Side-chain choices for a minibinder against a flavodoxin-like protein

The target was a flavodoxin-like domain-containing protein from Methanopyri, and the sequence used may represent one domain of it.

Target sequence: MRPVVFYYSETGNTEKVARAVCEATDGSMKRIETGAEDLVEGEPVFVGTPVHAFKPAKPVMRFIKENDWDGVKAAVFCTYSLYPGKTLRWMRERIERDGGEVLGELKVKGRHPVVPFLARGRPDERDLEKAASWARKVLKRV

The starting binder was a helical miniprotein of 86 residues: NEEENEPEMDEEIKSLEDRFEKLASGAVSKAEEKRQLKNFYNFVKQVVRVMKKGERSLKYPANMERLKRLEKLEDKLQERLDELAN

Predicted structure:
């Protein structure tokens, strides 16, 4: 079972988590650059986003809105510095509304790009190991 | 639910509070302090605004206390920025 990890990242925080998930699951990873993408049936999908204004980043929202989730098994994760808001709930509810199944959610601390002392040093190796463990548990549920 | 359990948030709020005190103590030039505090203030103001609109999260007493701490910090930031005003 080889998942695809879709992610958007501006500062590298979300990319680090996506890489840990990808490595733990022997999957592949793909940066979200446009809204349109081909979801591969039979492969679970991870979707990762930084928290922007307490929601998923706009490219991630567009990606989720523009893809067909019917019958897709997914898991969602985000990186945030202080307050994640409704980010993961937005992702789960939208995917589930469109026929998908969300098997897991994860939030991971990440250093803030404008207030750089906030969550300094995060994601760290402990954060990344927690993401790896989480991803392996998600795959067991597929 | 993700709104209910944010234990690391208390540590980050303390980190914000401590950073304000360090900046206000004269650790950097007044011009640099003003520049850093403006970004800091805008961030805290936005968090406060979003938390106030999140009625579900405010049902939990810990989140009300977090909001009160952040509102106090917002007031301190505004006051200090007023003191540093051109």
């Amino acid at each position: 079972m080889r998942p695809v990890v879709f992610y958007y990242s501006e500062t590298g925080n979300t990319e680090k988590v996506a890489r840990a998930v990808c490595e733990a699951t022997d999957g592949s990873m793909k940066r979200i650059e446009t809204g349109a993408e081909d979801l591969v049936e039979g492969e679970p999908v991870f979707v990762g986003t930084p928290v922007h204004a307490f929601k998923p980043a706009k490219p991630v929202m567009r990606f989720i809105k523009e893809n067909d989730w019917d019958g897709v098994k997914a898991a969602v994760f985000c990186t945030y510095s202080l307050y994640p808001g409704k980010t993961l709930r937005w992702m789960r509810e939208r995917i589930e509304r469109d026929g998908g199944e969300v098997l897991g959610e994860l939030k991971v601390k990440g250093r803030h790009p404008v207030v750089p002392f906030l969550a300094r040093g995060r994601p760290d190796e402990r954060d990344l190991e927690k993401a790896a463990s989480w991803a392996r548990k998600v795959l067991k549920r597929v | 639910n993700e709104e209910e359990n944010e234990p690391e948030m208390d540590e980050e709020i303390k980190s914000l509070e401590d950073r304000f005190e360090k900046l206000a103590s004269g650790a950097v030039s007044k011009a640099e302090e003003k520049r850093q505090l403006k970004n800091f203030y805008n961030f805290v103001k936005q968090v406060v605004r979003v938390m106030k609109k999140g009625e579900r999260s405010l049902k939990y007493p810990a989140n009300m206390e977090r909001l009160k701490r952040l509102e106090k910090l917002e007031d301190k930031l505004q006051e200090r920025l007023d003191e540093l005003a051109n």

The site lay mostly on the target's loops, which presented the hydrophobic and aromatic side chains of Phe54, Leu82, Tyr83, Val115, Phe117 and Leu118. Alongside them were positively charged target residues, including Lys86, Arg89, Lys107, Lys109, Arg120 and Arg122. All structures and binding effects here were computed, not measured. Each trial was built on and compared with the baseline, meaning the best design up to that point.

Trial 1 made Ser57→Met in the binder's helix 3, where serine only grazed the target's Tyr83. The mutation was predicted to be tolerated, with no real gain, and the baseline stayed. Methionine packed against that ring, while binder Glu6 lost its hydrogen bond to target Tyr80, so the effects may have cancelled.

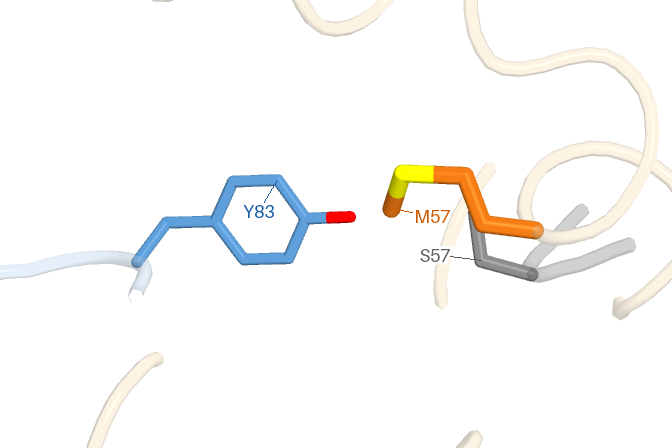
Ser57→Met beside target Tyr83, with the old side chain gray, the new one orange and target residues blue. Only one of the repeated predictions is pictured each time, with dashes for its possible hydrogen bonds; the discussion ignores those that don't recur across predictions.

Trial 2 made Glu2→Leu in the binder's opening loop, at a residue with a backbone hydrogen bond to target Lys107. Affinity was expected to stay about the same, and the mutation was not kept. Leucine found no lasting contact, which suggested that this end of the chain contributed little.

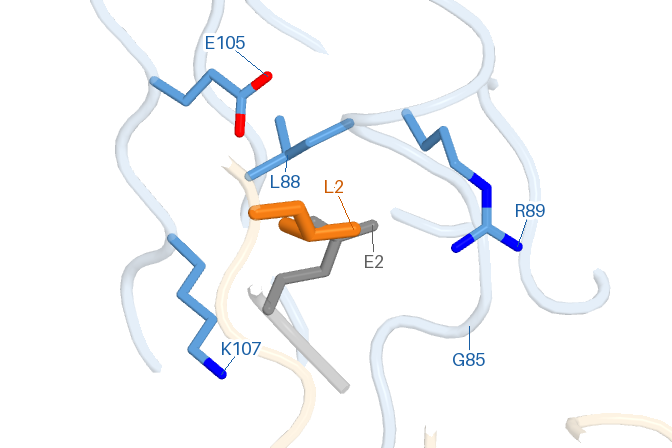
Glu2→Leu, shown with target Arg89, Glu105 and Lys107.

Trial 3 combined Arg19→Tyr in helix 1 with Asn39→Glu and Phe43→Met in helix 2. The arginine had lain against target Phe117, near the like charge of target Arg120. The asparagine had touched target Val114, and the phenylalanine had nestled among the target's Leu82, His112, Val115 and Leu118. This variant was a poorer predicted binder and was dropped. It could not be placed reliably on the target. Losing a well-surrounded aromatic ring was a plausible cause, but the mutations could not be judged separately here.

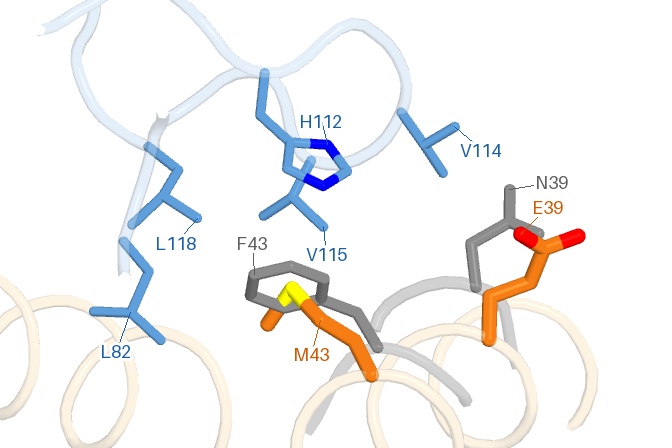
Phe43→Met and Asn39→Glu with target Leu82, His112, Val114, Val115 and Leu118.

Trial 4 tested Leu16→Trp in helix 1, where leucine rested on the target's Phe117 and Leu118. The mutation was predicted to be severely damaging and was discarded. No dependable binding arrangement emerged, perhaps because the bulky indole did not fit a space that suited leucine.

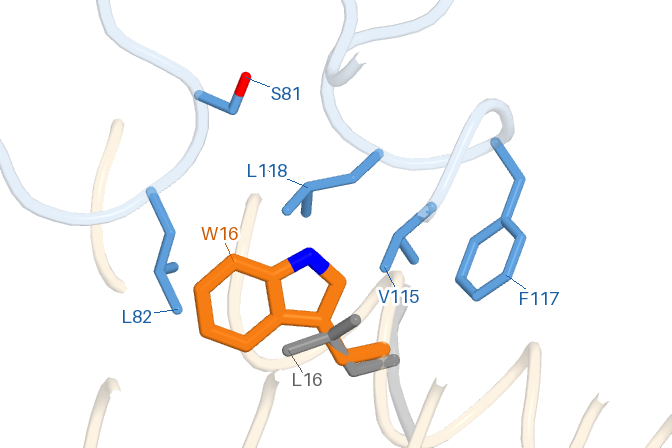
Leu16→Trp, overlaid on the baseline's pose, with target Leu82, Val115, Phe117 and Leu118.

Trial 5 made Arg19→Leu alone, replacing the helix 1 side chain that touched target Phe117 and sat near target Arg120. By the model, the variant was less likely to bind, so the baseline stood. Its position on the target was uncertain, leaving no contacts to explain the result. Removing an apparent charge repulsion was evidently no guarantee of improvement.

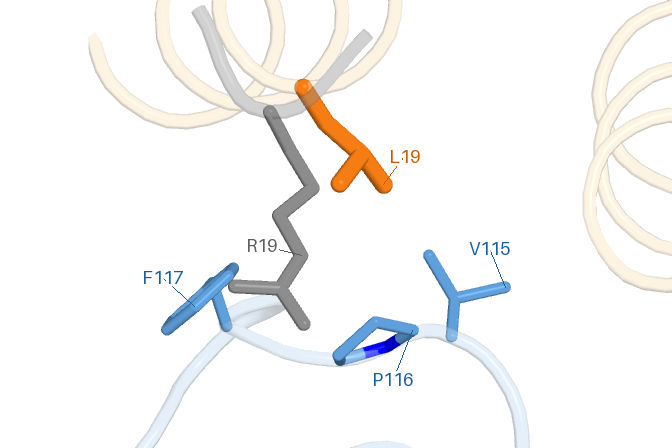
Arg19→Leu with target Val115, Pro116 and Phe117.

Trial 6 made Glu12→Ser in helix 1. The glutamate had packed against the target's Leu82, Lys109 and Leu118, formed a salt bridge with that lysine and hydrogen-bonded to the backbone of target Ala119. Predicted binding was essentially unchanged, and glutamate stayed. Serine still touched target Leu82 and hydrogen-bonded to target Lys109, which may have been enough to compensate.

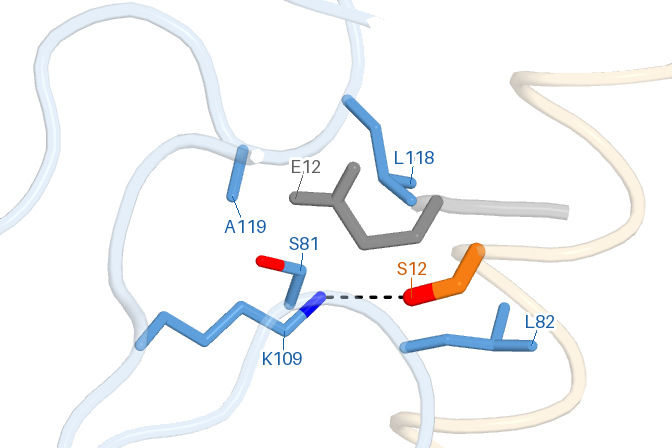
Glu12→Ser with target Leu82, Lys109, Leu118 and Ala119.

Trial 7 brought together Ser15→Gln in helix 1, Val47→Ala in helix 2 and Gly54→Asp in the following loop. The serine had brushed target Phe117, the valine had contacted the target's Phe54 and Leu82, and the glycine had no consistent partner. The combination was expected to enhance affinity greatly and became the baseline.

Binder Gln15 now lay against target Phe117, and binder Ala47 touched only target Phe54. Binder Asp54 hydrogen-bonded to target Tyr83, packed against target Lys86 and formed a salt bridge with target Arg89. Elsewhere, target Leu82 gained a hydrogen bond between its backbone and binder Glu12, plus packing from binder Leu16. Binder Phe43 reached target Phe54, while binder Phe40 drew back from target Phe117. An acid beside basic residues made chemical sense, and the smaller alanine may have let the helices settle closer, but no mutation could be credited individually.

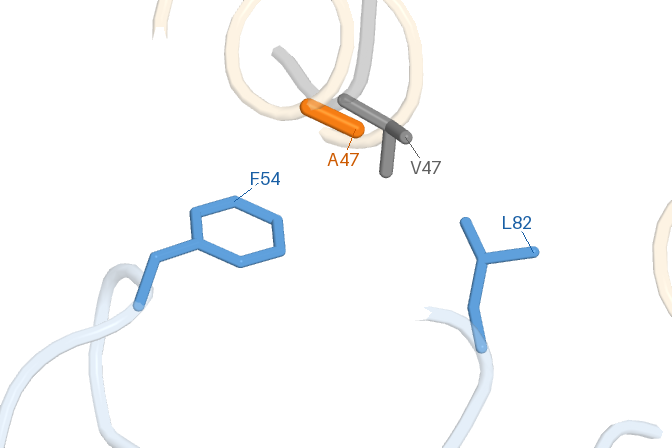
Val47→Ala with target Phe54 and Leu82.

Trial 8 made Ala47→Ile and Lys53→Glu in helix 2, plus Asp54→Glu in the loop. The alanine had touched target Phe54, the lysine had skimmed target Lys86, and the aspartate had engaged the target's Tyr83, Lys86 and Arg89. The set was predicted to destabilize the complex strongly and was rejected. Binder Ile47 contacted the target's Phe54 and Leu82, as valine had, and binder Phe43 lost target Phe54. Binder Glu53 had no stable partner, while binder Glu54 kept the hydrogen bond and salt bridge but lost the packing against target Lys86. A branched side chain at binder position 47 may have acted as a wedge, though the longer acid could also have mattered.

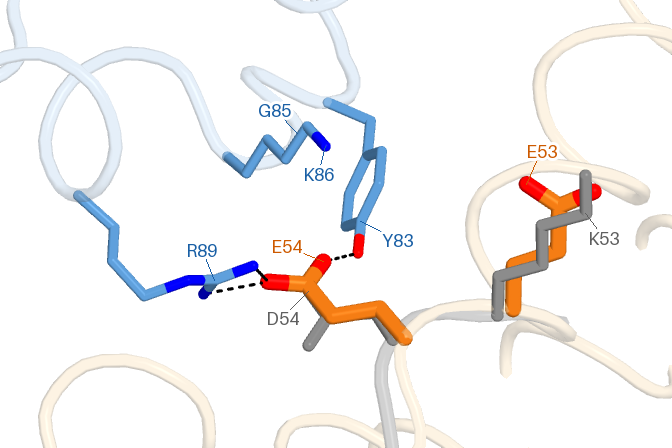
Asp54→Glu and Lys53→Glu with target Tyr83, Lys86 and Arg89.

Trial 9 tested Ser57→Phe in helix 3, where serine now had no regular contact with the target. The result was a better predicted binder, and it became the baseline. Phenylalanine packed against target Tyr83. Methionine had reached the same residue without benefit, so a rigid aromatic face may have suited it better, although the two were tested on different baselines.

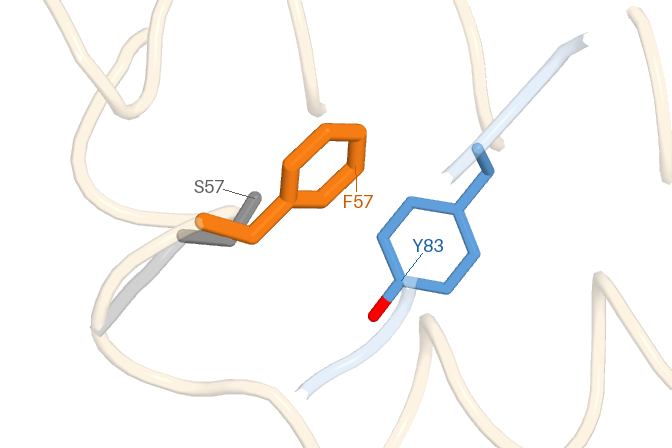
Ser57→Phe with target Tyr83.

Trial 10 made Val50→Ser in helix 2, where valine touched the target's Phe54 and Tyr83. The mutation was predicted to be neutral and was not carried forward. Serine maintained contact with both rings, suggesting that this position did not depend on valine's hydrophobic bulk.

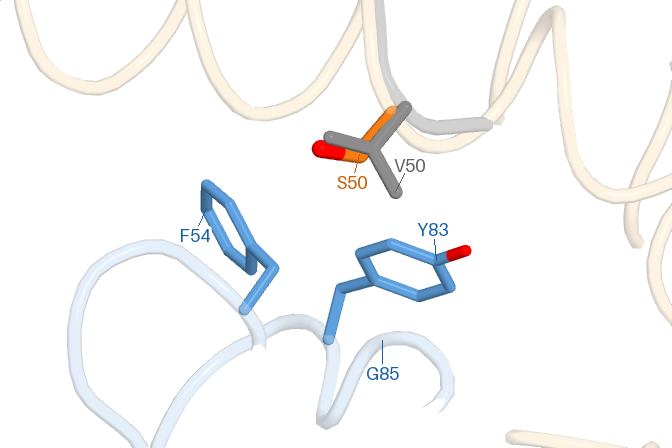
Val50→Ser with target Phe54, Tyr83 and Gly85.

Trial 11 combined Glu3→Asp in the opening loop, Glu8→Lys in helix 1 and Phe57→Tyr in helix 3. Binder Glu3 had made a backbone hydrogen bond to target Lys107. Binder Glu8 had packed against target Lys109 and paired with target Arg122, and the phenylalanine had rested on target Tyr83. Together the mutations were expected to reduce affinity sharply, and none was kept.

The aspartate made no persistent contact, the lysine put positive charge near target Arg122, and the tyrosine still met target Tyr83. Binder Met9 lost target Tyr83, and binder Glu12 lost its hold on target Leu82. A new salt bridge from binder Arg56 to target Glu93 and packing of binder Leu70 against target Leu82 did not compensate. The charge reversal was the most obvious suspect, but it was not tested alone.

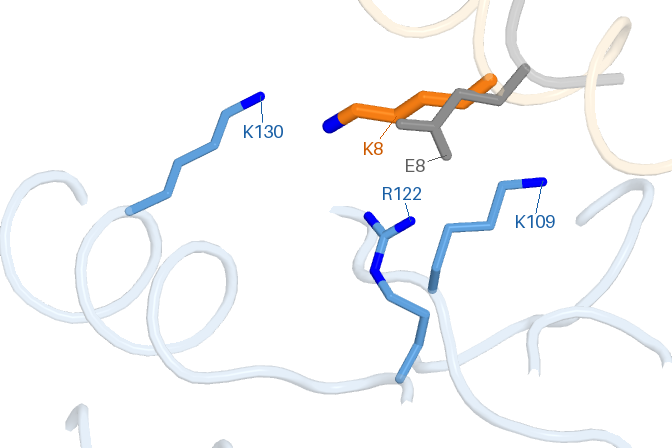
Glu8→Lys with target Lys109, Arg122 and Lys130.

Trial 12 made Glu12→Asp in helix 1. Here the glutamate had packed against the target's Leu82, Lys109 and Leu118, with a salt bridge to the lysine and a hydrogen bond to the backbone of target Leu82. The mutation was predicted to be damaging, and the baseline held. Aspartate retained the salt bridge but lost the hydrogen bond and the packing against the lysine, while binder Phe40 regained target Phe117. Since serine had been tolerated earlier, length alone was an unlikely explanation. A carboxylate held at an awkward distance, or the altered baseline, may have made the difference.

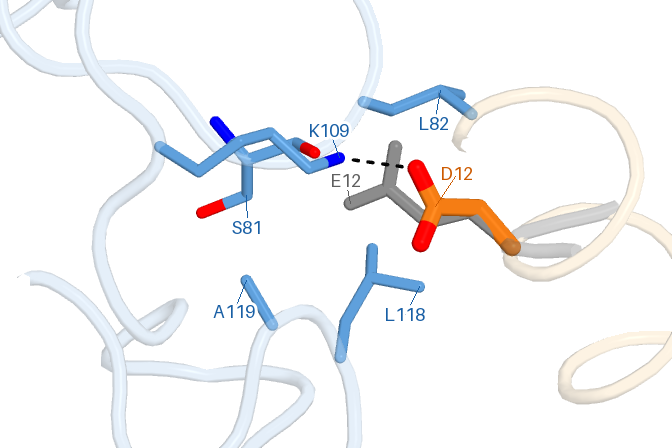
Glu12→Asp with target Ser81, Leu82, Lys109 and Leu118.

Trial 13 made Arg19→Lys in helix 1, Asp54→Lys in the loop and Leu70→Ile in helix 4. The arginine had touched target Phe117, the aspartate had engaged the target's Tyr83, Lys86 and Arg89, and the leucine had just reached target Leu82. The model rated this variant less likely to bind, and it was set aside.

Binder Lys19 kept target Phe117, and binder Ile70 packed against target Leu82. Binder Lys54 touched target Tyr83 but lost the polar bonds and faced the like charges of target Lys86 and Arg89, a likely penalty that was not isolated. Among other shifts, binder Glu6 lost its hydrogen bond to target Tyr80, and binder Gln15 traded target Phe117 for a hydrogen bond to the backbone of target Ala119.

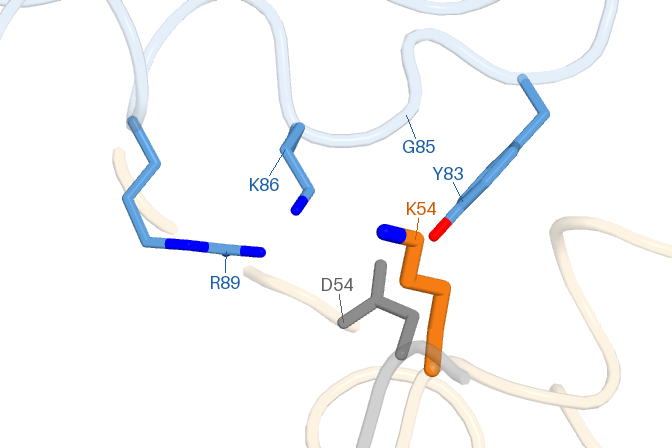
Asp54→Lys with target Tyr83, Lys86 and Arg89.

Trial 14 combined Arg19→Ile, Gln46→Val and Arg56→Tyr, in helices 1, 2 and 3. The old residues had touched the target's Phe117, Phe54 and Arg89 respectively, the last despite their matching charges. A poorer predicted binder resulted, leaving the baseline in place. Each replacement kept its partner, and binder Met51 gained target Leu82. However, the binder's Glu3, Gln15 and Leu16 lost their respective contacts with the target's Lys107, Phe117 and Leu82. The cost may therefore have been indirect.

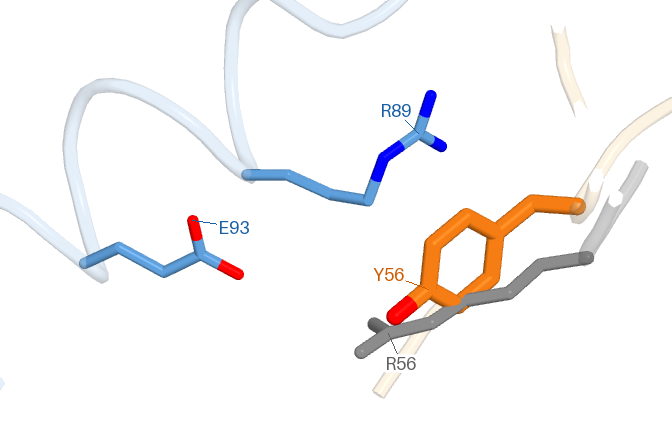
Arg56→Tyr with target Arg89 and Glu93.

Trial 15 tested Phe40→Ile in helix 2, where the ring made only glancing contact with target Phe117. The mutation was predicted to be advantageous and entered the baseline. Isoleucine packed against that same residue, binder Gln46 gained target Ala53, and binder Arg19 again lay near target Arg120. The more compact side chain probably fitted better beside the target's ring.

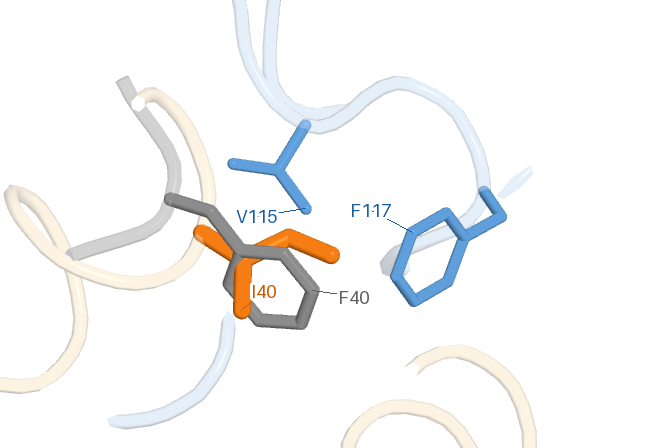
Phe40→Ile with target Val115 and Phe117.

Trial 16 applied Leu16→Trp to this baseline, in which the helix 1 leucine touched the target's Leu82, Phe117 and Leu118. It was expected to reduce affinity greatly, and leucine was retained. Tryptophan contacted the target's Leu82, Val115 and Leu118 but no longer Phe117, and binder Arg19 moved away from target Arg120. Similar outcomes on two baselines suggested that the indole was too large here.

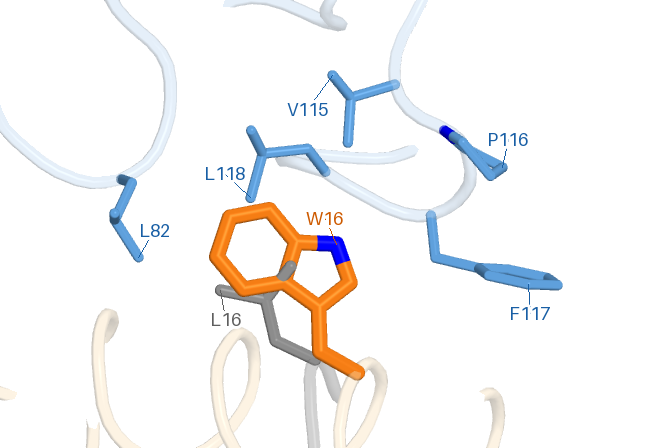
Leu16→Trp with target Leu82, Val115, Phe117 and Leu118.

Trial 17 made Glu6→Phe in the opening loop, with Ile40→Leu and Met51→Phe in helix 2. The glutamate had touched and hydrogen-bonded to target Tyr80 and formed salt bridges with the target's Lys107 and Lys109. The isoleucine had contacted target Phe117, and the methionine target Tyr83. These mutations were predicted to destabilize the complex and were not adopted.

Binder Phe6 packed against the target's Tyr83, Pro84 and Lys107, binder Leu40 only grazed the target's Val115 and Phe117, and binder Phe51 touched the target's Leu82 and Tyr83. The binder's Glu12, Leu16 and Phe43 each lost some packing. The added rings may not have repaid the missing polar bonds and the looser fit at binder position 40.

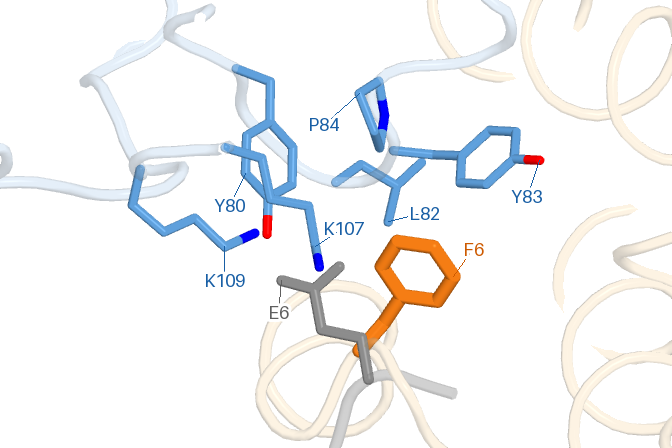
Glu6→Phe with target Tyr80, Tyr83, Pro84, Lys107 and Lys109.

The best design overall came from trial 15. It carried Ser15→Gln, Phe40→Ile, Val47→Ala, Gly54→Asp and Ser57→Phe, and was a far better predicted binder than the start, with a confidently modeled interface.

Final sequence: NEEENEPEMDEEIKQLEDRFEKLASGAVSKAEEKRQLKNIYNFVKQAVRVMKKDERFLKYPANMERLKRLEKLEDKLQERLDELAN

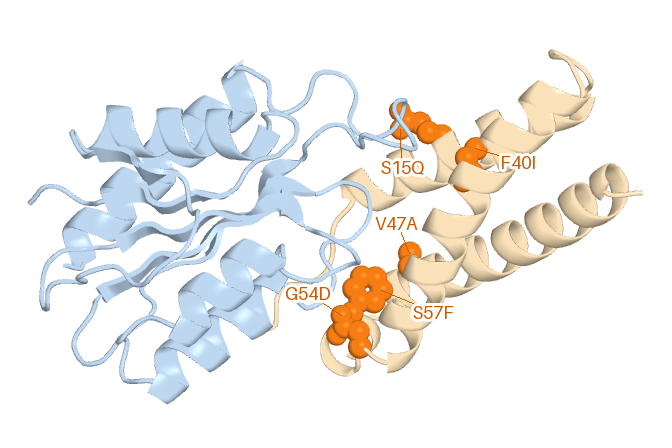
The final complex, with the target pale blue, the binder pale orange and side chains that differ from the start as orange spheres.

The predictions favored a closely fitted hydrophobic center. On the binder, that meant Leu16 and Ile40 against target Phe117, Phe43 amid the target's Phe54, Leu82, Val115 and Leu118, and Phe57 joining Met9 and Met51 on target Tyr83. Binder Gln15 and a small Ala47 belonged to the favored combination without being tested alone, while binder position 50 accepted valine or serine.

Around that center, the predictions favored designs with acids facing the target's basic residues: binder Glu6 toward target Lys107 and Lys109, binder Glu8 toward target Arg122, binder Glu12 toward target Lys109, and binder Asp54 toward target Arg89. Single mutations argued against tryptophan at binder position 16, aspartate at 12 and leucine at 19, and every variant lacking binder Arg19 was a poorer predicted binder. Lysine at binder position 8 or 54, isoleucine at 47 and phenylalanine at 6 also looked worth avoiding, on the weaker evidence of combined mutations.